Editing an antibody against the Spo0A C-terminal domain

The target was a Spo0A C-terminal domain-containing protein from a Clostridiaceae bacterium, and the binder was an antibody Fv. Every structure and outcome here was computed, so binding is predicted rather than measured.

Target sequence: METRNREGLILIYACEFGLSLYKGTKYIRLILKHYMENGDFESAAGCKRAVSAAAKEAGIDTGNLKRGVLYSLRKNWAYGSAAAWKHYTGWEGAELPDKDAAIRLLCENYPAFEEKYTNGARIPSPWG

Starting antibody: VH: QVQLVQSGAEVKKPGSSVKVSCKASGGTFYSPIISWVRQAPGQGLEWMGSIVLTNGIANYAQKFQGRVTITADESTSTAYMELSSLRSEDTAVYYCARLLGEILSHWGQGTLVTVSS VL: DIQMTQSPSSVSASVGDRVTITCRASQGIDEMLNWYQQKPGKAPKLLIYAVEFLHSGVPSRFSGSGSGTDFTLTISSLQPEDFATYYCQQGSSEITFGQGTKVEIK

Modelled complex:
Amino acid sequence: METRNREGLILIYACEFGLSLYKGTKYIRLILKHYMENGDFESAAGCKRAVSAAAKEAGIDTGNLKRGVLYSLRKNWAYGSAAAWKHYTGWEGAELPDKDAAIRLLCENYPAFEEKYTNGARIPSPWG
Amino acid sequence: QVQLVQSGAEVKKPGSSVKVSCKASGGTFYSPIISWVRQAPGQGLEWMGSIVLTNGIANYAQKFQGRVTITADESTSTAYMELSSLRSEDTAVYYCARLLGEILSHWGQGTLVTVSS
Amino acid sequence: DIQMTQSPSSVSASVGDRVTITCRASQGIDEMLNWYQQKPGKAPKLLIYAVEFLHSGVPSRFSGSGSGTDFTLTISSLQPEDFATYYCQQGSSEITFGQGTKVEIK
Repeated sequence: METRNREGLILIYACEFGLSLYKGTKYIRLILKHYMENGDFESAAGCKRAVSAAAKEAGIDTGNLKRGVLYSLRKNWAYGSAAAWKHYTGWEGAELPDKDAAIRLLCENYPAFEEKYTNGARIPSPWG
Repeated sequence: QVQLVQSGAEVKKPGSSVKVSCKASGGTFYSPIISWVRQAPGQGLEWMGSIVLTNGIANYAQKFQGRVTITADESTSTAYMELSSLRSEDTAVYYCARLLGEILSHWGQGTLVTVSS
Repeated sequence: DIQMTQSPSSVSASVGDRVTITCRASQGIDEMLNWYQQKPGKAPKLLIYAVEFLHSGVPSRFSGSGSGTDFTLTISSLQPEDFATYYCQQGSSEITFGQGTKVEIK
């Protein structure tokens, strides 16, 4: 049950960055799932382990997984996702963060997104 | 909380145009895509198009291509929908809604446009 | 265009009844299927997104299921506030809605 609510929240979080509901969020959803399961939110190692675990589950190597995520993020940057990046991650660059930094920023800022909505008495939609 | 507040009801004559506004407020302007959806009396929902507020790129339903123009003013967080060459069958409630992925997550209150002689 | 066909077009039901609404897509839409509730004179509200996930504040008596082209919204025990019209919507291509299903009191 709680795992189900997290899946919905991860979906919404990814969509806040302009990603498509299912086609554009597949790999980042796997990364965030594993990031939250390993509990090591405050180190670069946590994100790296999450990428490795997501690649294993998806049956592809980590390079291909990362390229898929970054392609989707760059595509959506052109469609105006910069405001979401500033709001959720503090990123103010004119372009998407560098490859591993983009994935790391998404991982590192997801727990705060989830906590904001969980503290509202139940695991809620980000829509209030 | 995200709010979408639309301009008031309009009564229009056939052949004229109408422009409806939709102001986004309440702090979550982070996924800046607004869609327009209309509903004729007693009928279902019909998607008209969308716009990215930060760069003004609009996308239109094929049915409305050539008659609808969707624009944005990023400085006021406002989207506009203009429908030209109005006919009685354009009488409808016009909604704006926040598009999040493929989800219409938050809706404006609606704007009734009545087209009559 | 992907056509969305809802059935039934209306249902007359009593408080406490189980209500099932189906939505069929003219071609596969993966899981890009959302449900909305609309009461008379009000804007639609998001009810369920991505087939199965409840929007914030939506009671657990609502559930969604399905895959491919066939999708279902279920209300396990109808309440007075659930009398409304329900729409499915696909986002796999140009957004289209089902024609709506009106749930009314018997």

The site included a helical stretch from Glu7 to Phe17, the following loop through Lys23, a patch from Ala78 to Tyr88, and the tail from Arg122 to Gly128. Antibody residues carry H: for the heavy chain or L: for the light, and target residues have no prefix. Numbering runs sequentially along each chain. Each variant was built on the best design so far, the parent sequence, and only improvements were carried forward.

1. Under the replacements H:tyrosine 30 to phenylalanine, H:threonine 54 to isoleucine and H:asparagine 55 to glutamine, predicted binding was far worse. H:Tyr30 had packed against Ala84, His87 and Tyr88 and hydrogen-bonded to His87, while H:Asn55 had bonded to the Ala78 backbone. The variant had no reliable pose, so its contacts could not be read. Removing a hydroxyl and lengthening an amide may have disturbed both bonds.

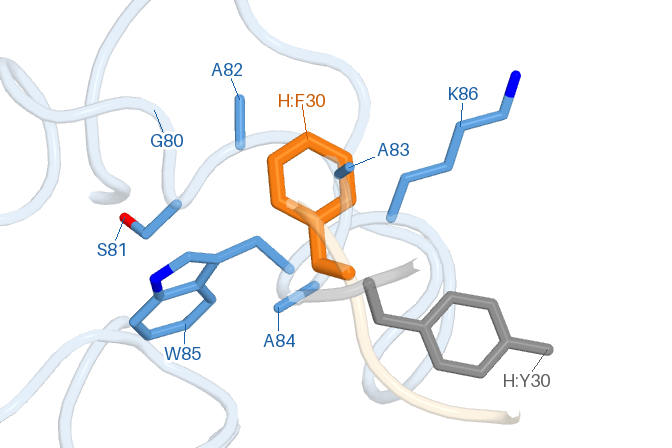
H:tyrosine 30 to phenylalanine, overlaid on the parent pose near Ala83 and Ala84, with the old side chain gray, the new one orange and target residues blue. Only one of the repeated predictions is pictured each time, with dashes for its possible hydrogen bonds; the text goes by what most predictions agree on, which may be fewer bonds.

2. For H:threonine 54 to serine with L:glutamate 31 to tyrosine, the predicted direction was steeply downward. The original residues had only grazed Gly80 and Leu21, respectively. The model could not place the variant with confidence, and such faint contacts did not explain why.

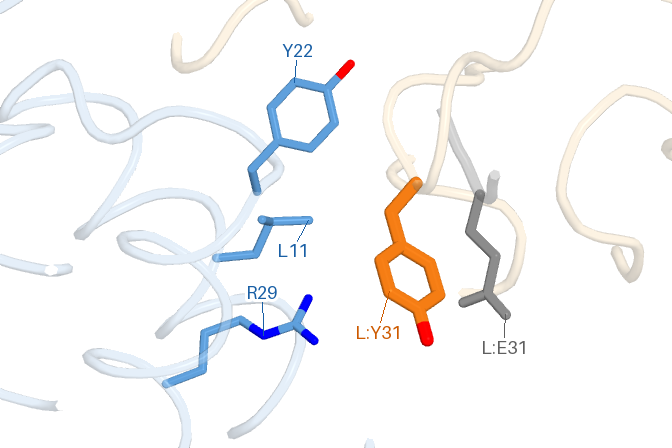
L:glutamate 31 to tyrosine, with Leu11, Tyr22 and Arg29.

3. With H:proline 32 to leucine, L:glutamate 31 to aspartate and L:tyrosine 49 to threonine included, the binder was expected to fall far short of the parent sequence. No dependable pose emerged. The first two positions had been marginal, but L:Tyr49 had lain against Gly8 and Ile12 and hydrogen-bonded to the Gly8 backbone. Glycine leaves room for a ring on a helix surface, and threonine was probably too short to fill it.

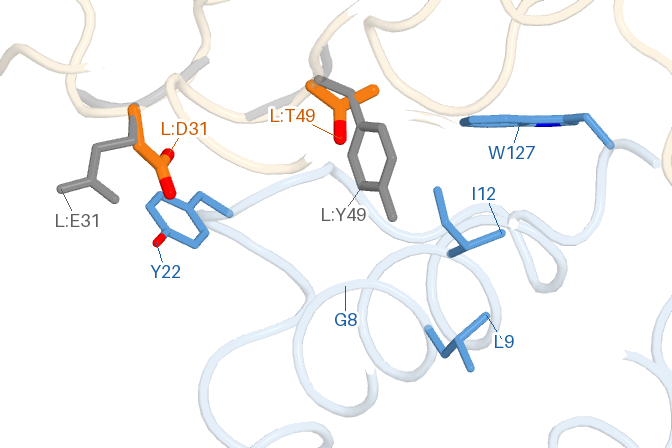
L:tyrosine 49 to threonine and L:glutamate 31 to aspartate, overlaid on the parent pose with Gly8, Ile12 and Tyr22.

4. In the presence of H:tyrosine 30 to aspartate and L:serine 92 to leucine, modelled binding appeared greatly diminished, and the pose was uncertain. L:Ser92 had made no lasting contact, making H:Tyr30 the likelier source of the loss. A short, charged aspartate would be a poor substitute for a ring against Ala84, His87 and Tyr88.

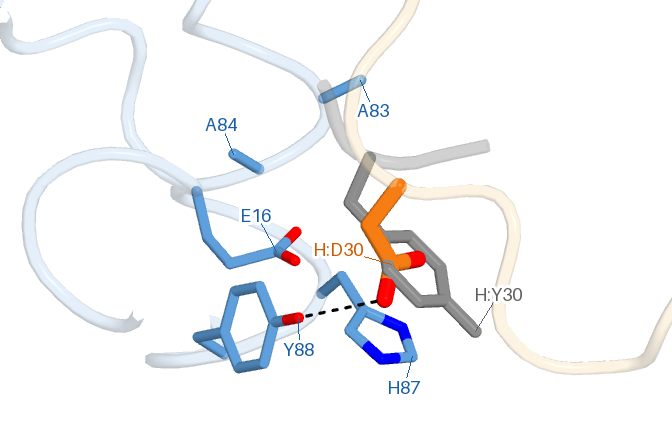
H:tyrosine 30 to aspartate, with Ala84, His87 and Tyr88.

5. Per the model, binding after H:tyrosine 30 to threonine, H:glutamate 102 to methionine and L:serine 56 to histidine moved sharply downward. No convincing complex formed. Besides removing the tyrosine ring, this variant gave up H:Glu102, which had hydrogen-bonded to Ser20 and the Leu21 backbone. Methionine has similar reach but accepts hydrogen bonds poorly. L:Ser56 had only brushed the tail.

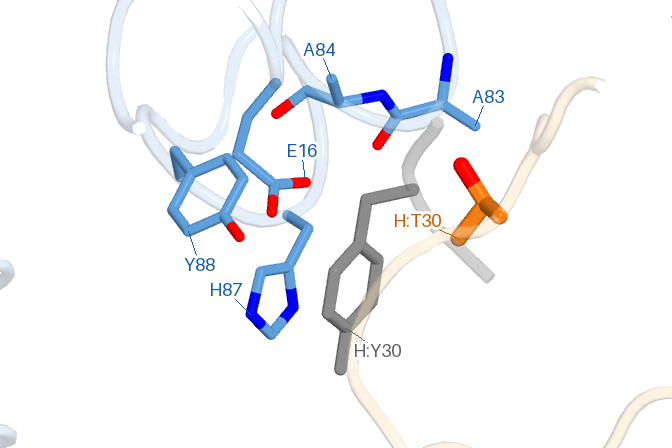
H:tyrosine 30 to threonine, overlaid on the parent pose beside Ala84, His87 and Tyr88.

6. Placing H:glycine 101 to leucine, H:isoleucine 103 to leucine and H:serine 105 to leucine in the parent sequence shifted predicted binding very unfavorably. H:Gly101 had skimmed Cys15 and Leu19, H:Ile103 had packed on Leu21, and H:Ser105 had no steady partner. With no trustworthy pose, one could only infer that the added bulk crowded this loop, CDR-H3, or changed its shape.

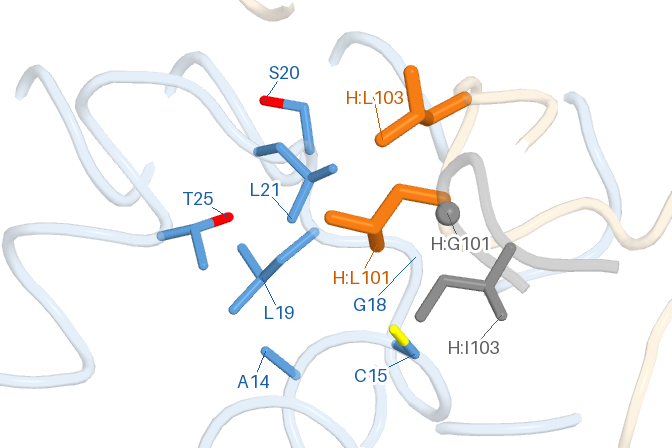
H:glycine 101 to leucine and H:isoleucine 103 to leucine, with Cys15, Leu19 and Leu21.

7. Under L:alanine 50 to valine and L:serine 92 to aspartate, computed binding was much worse, with no settled pose. L:Ala50 had lightly touched Leu11 and Leu21. A branched valine may not have fitted there, but the contacts left the cause unclear.

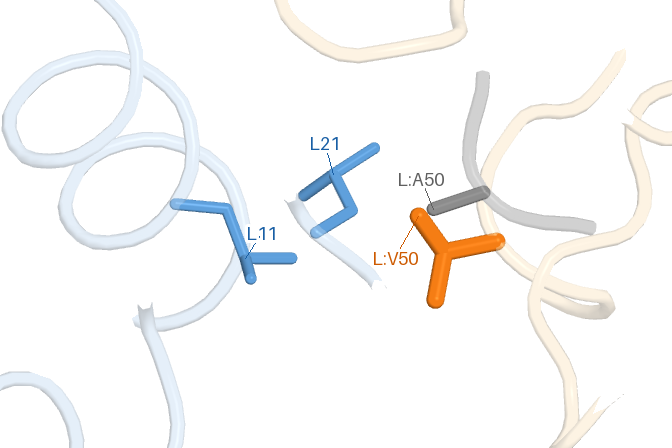
L:alanine 50 to valine, with Leu11 and Leu21.

8. For H:threonine 54 to valine, H:leucine 100 to tyrosine and H:glycine 101 to asparagine, the predicted trend was strongly downward. H:Leu100 had nestled against Ile12, Cys15 and Glu16. The new pose was too uncertain to interpret, though tyrosine may have been too large for that spot, and losing the neighboring glycine may again have strained the loop.

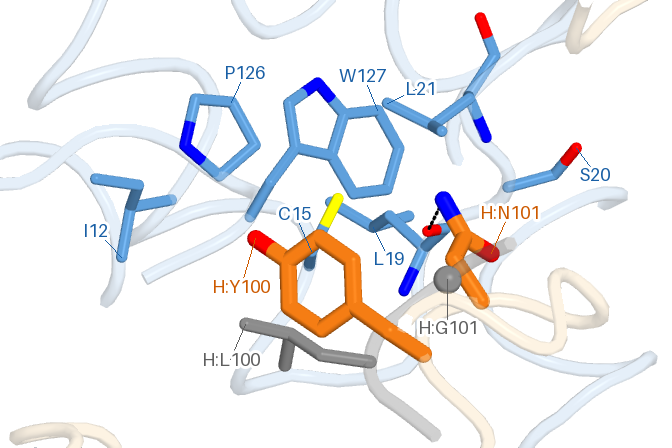
H:leucine 100 to tyrosine and H:glycine 101 to asparagine, with Ile12, Cys15 and Leu19.

9. As long as it carried H:glutamate 102 to leucine, H:serine 105 to tyrosine and L:histidine 55 to glutamine, the binder was predicted to trail the parent sequence badly. It could not be placed reliably. Leucine could not reproduce the hydrogen bonds of H:Glu102, and glutamine lacked the ring with which L:His55 had packed on Ser125 and Trp127. Either loss could have mattered.

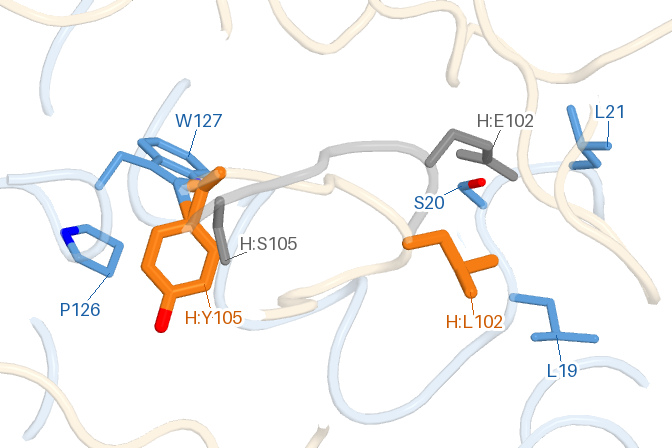
H:glutamate 102 to leucine and H:serine 105 to tyrosine, with Ser20, Leu21 and Trp127.

10. In the presence of H:phenylalanine 29 to glycine, H:proline 32 to alanine and L:phenylalanine 53 to glycine, predicted binding appeared much weaker, without a credible pose. L:Phe53 had covered Arg4, Glu7, Gly8 and Leu11, which glycine could not do. The heavy-chain residues had hardly met the target, although replacing them may have loosened their loop.

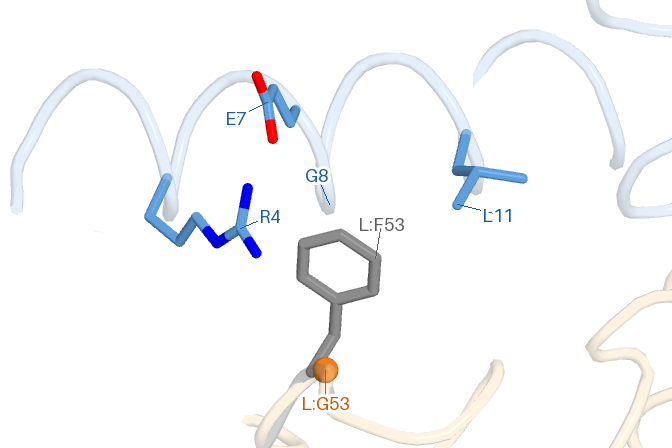
L:phenylalanine 53 to glycine, overlaid on the parent pose with Arg4, Glu7, Gly8 and Leu11.

11. Per the model, H:asparagine 55 to aspartate with H:glutamate 102 to leucine moved binding far downward and left the pose unresolved. Unlike asparagine, aspartate cannot donate a side-chain hydrogen bond, which may have cost the link to the Ala78 backbone. Leucine again removed the carboxylate facing Ser20 and Leu21.

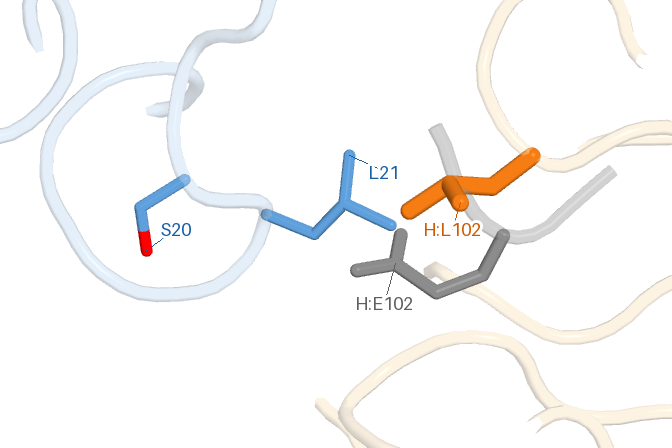
H:glutamate 102 to leucine, with Ser20 and Leu21.

12. H:serine 31 to tyrosine, H:leucine 100 to serine and L:histidine 55 to alanine together shifted predicted binding heavily for the worse. H:Ser100 traded leucine's packing for hydrogen bonds to Glu16 and the Cys15 backbone. Neither H:Tyr31 nor L:Ala55 held a steady contact, so the histidine's grip on the tail was gone. The new bonds apparently could not repay these losses, and the starting design remained the parent sequence.

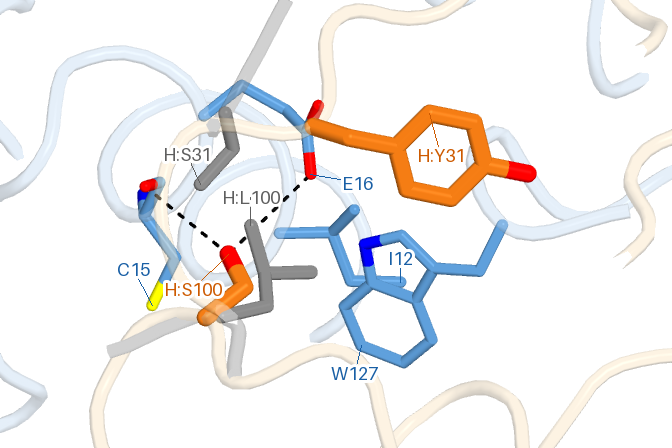
H:leucine 100 to serine and H:serine 31 to tyrosine, with Ile12, Cys15 and Glu16.

13. Under L:histidine 55 to tryptophan and L:serine 92 to alanine, predicted binding was better. L:Trp55 still hydrogen-bonded to Ser125 and packed on it, while exchanging Trp127 for Ile12 and Ile123. The larger ring plausibly helped by bridging helix and tail, though it was not tested alone. L:Ala92 made no steady contact. Elsewhere, L:Ser56 gained packing and a hydrogen bond with Ile123, and L:Asp30 met Tyr22. Both replacements entered the parent sequence.

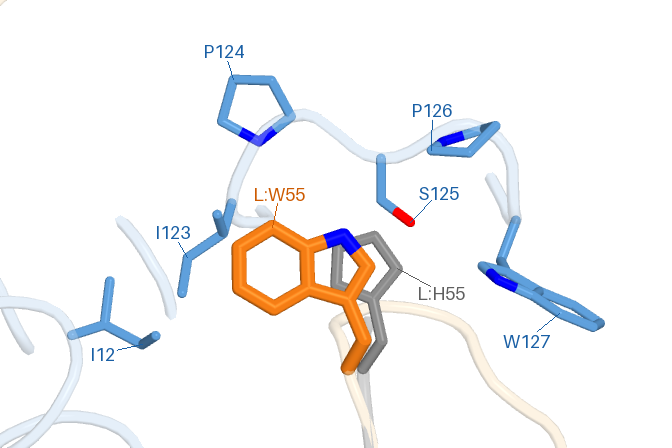
L:histidine 55 to tryptophan, with Ile12, Ile123, Ser125 and Trp127.

14. For H:serine 31 to threonine, H:isoleucine 57 to lysine and L:methionine 32 to alanine, the predicted direction was upward. H:Thr31 turned a glancing touch into a hydrogen bond with the Glu16 backbone. L:Ala32 packed on Leu21 as well as Tyr22, perhaps because its smaller size let that loop approach. H:Lys57 gave up packing on Tyr79 and only grazed Ala78. H:Tyr30 gained a backbone bond to Ala84, while some contacts with Leu11, Leu21 and Pro124 lapsed. No single replacement could take the credit, and all were kept.

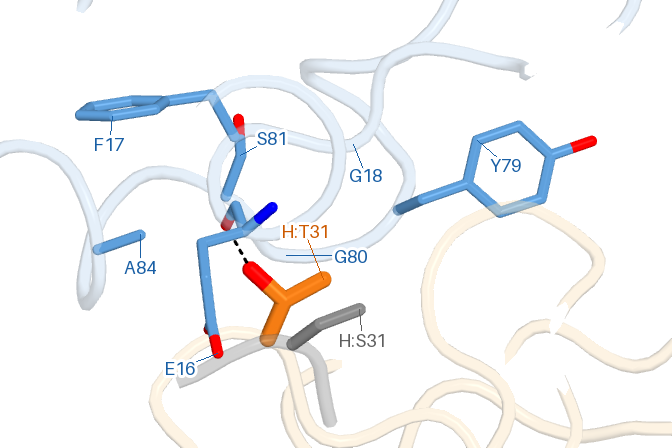
H:serine 31 to threonine, with Glu16, Phe17 and Gly18.

15. With H:phenylalanine 29 to leucine, L:isoleucine 29 to valine and L:glutamate 52 to glutamine, the binder was expected to track the parent sequence closely. L:Gln52 removed a negative charge near Glu7 and made a backbone hydrogen bond with Arg4, but L:Ser56 lost its hold on Ile123, so the effects may have cancelled. The other replacements scarcely touched the target. None was kept.

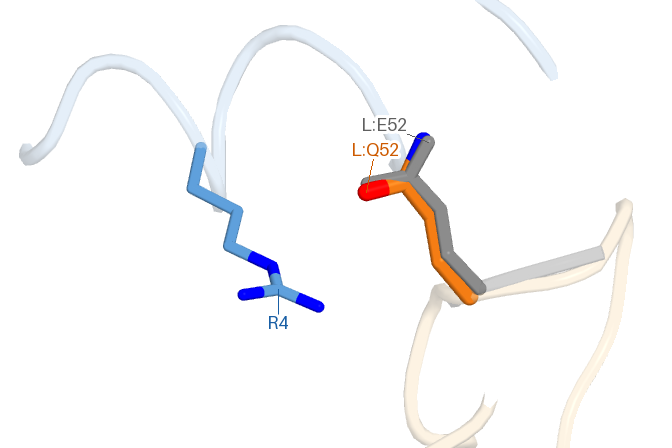
L:glutamate 52 to glutamine, with Arg4.

The best design was variant 14, carrying H:Thr31, H:Lys57, L:Ala32, L:Trp55 and L:Ala92. It had a confidently modelled interface and was predicted to bind far better than the start.

Final sequence: VH: QVQLVQSGAEVKKPGSSVKVSCKASGGTFYTPIISWVRQAPGQGLEWMGSIVLTNGKANYAQKFQGRVTITADESTSTAYMELSSLRSEDTAVYYCARLLGEILSHWGQGTLVTVSS VL: DIQMTQSPSSVSASVGDRVTITCRASQGIDEALNWYQQKPGKAPKLLIYAVEFLWSGVPSRFSGSGSGTDFTLTISSLQPEDFATYYCQQGASEITFGQGTKVEIK

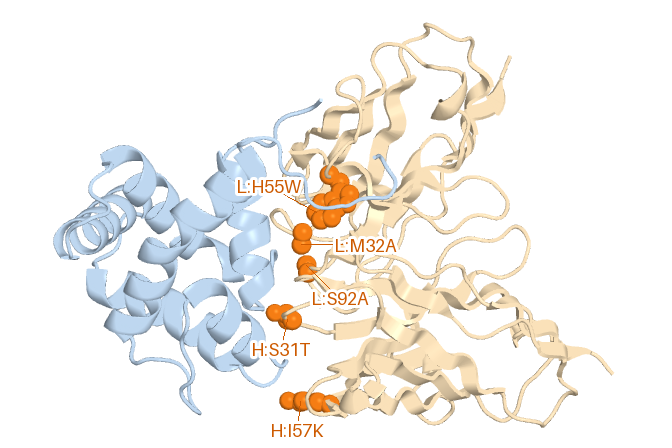
The final complex, with the target pale blue, the binder pale orange and side chains that differ from the start as orange spheres.

Because replacements always came in groups, preferences at single positions remained inferences. The predictions favored aromatic rings at L:Tyr49 and L:Phe53 over the Gly8 helix, L:Trp55 between Ile12 and Ile123, and H:Tyr30 against Ala84 and His87. They also favored a medium hydrophobic side chain at H:Leu100, with small ones at H:Gly101, L:Ala32 and L:Ala50.

Polar anchors completed the modelled interface: H:Glu102 at Ser20 and Leu21, H:Asn55 at Ala78, H:Thr31 at the Glu16 backbone, and the untouched salt bridge from H:Arg98 to Glu16. The predictions argued against stripping the rings, making H:Glu102 hydrophobic, crowding CDR-H3, or trading the packing of H:Leu100 for hydrogen bonds.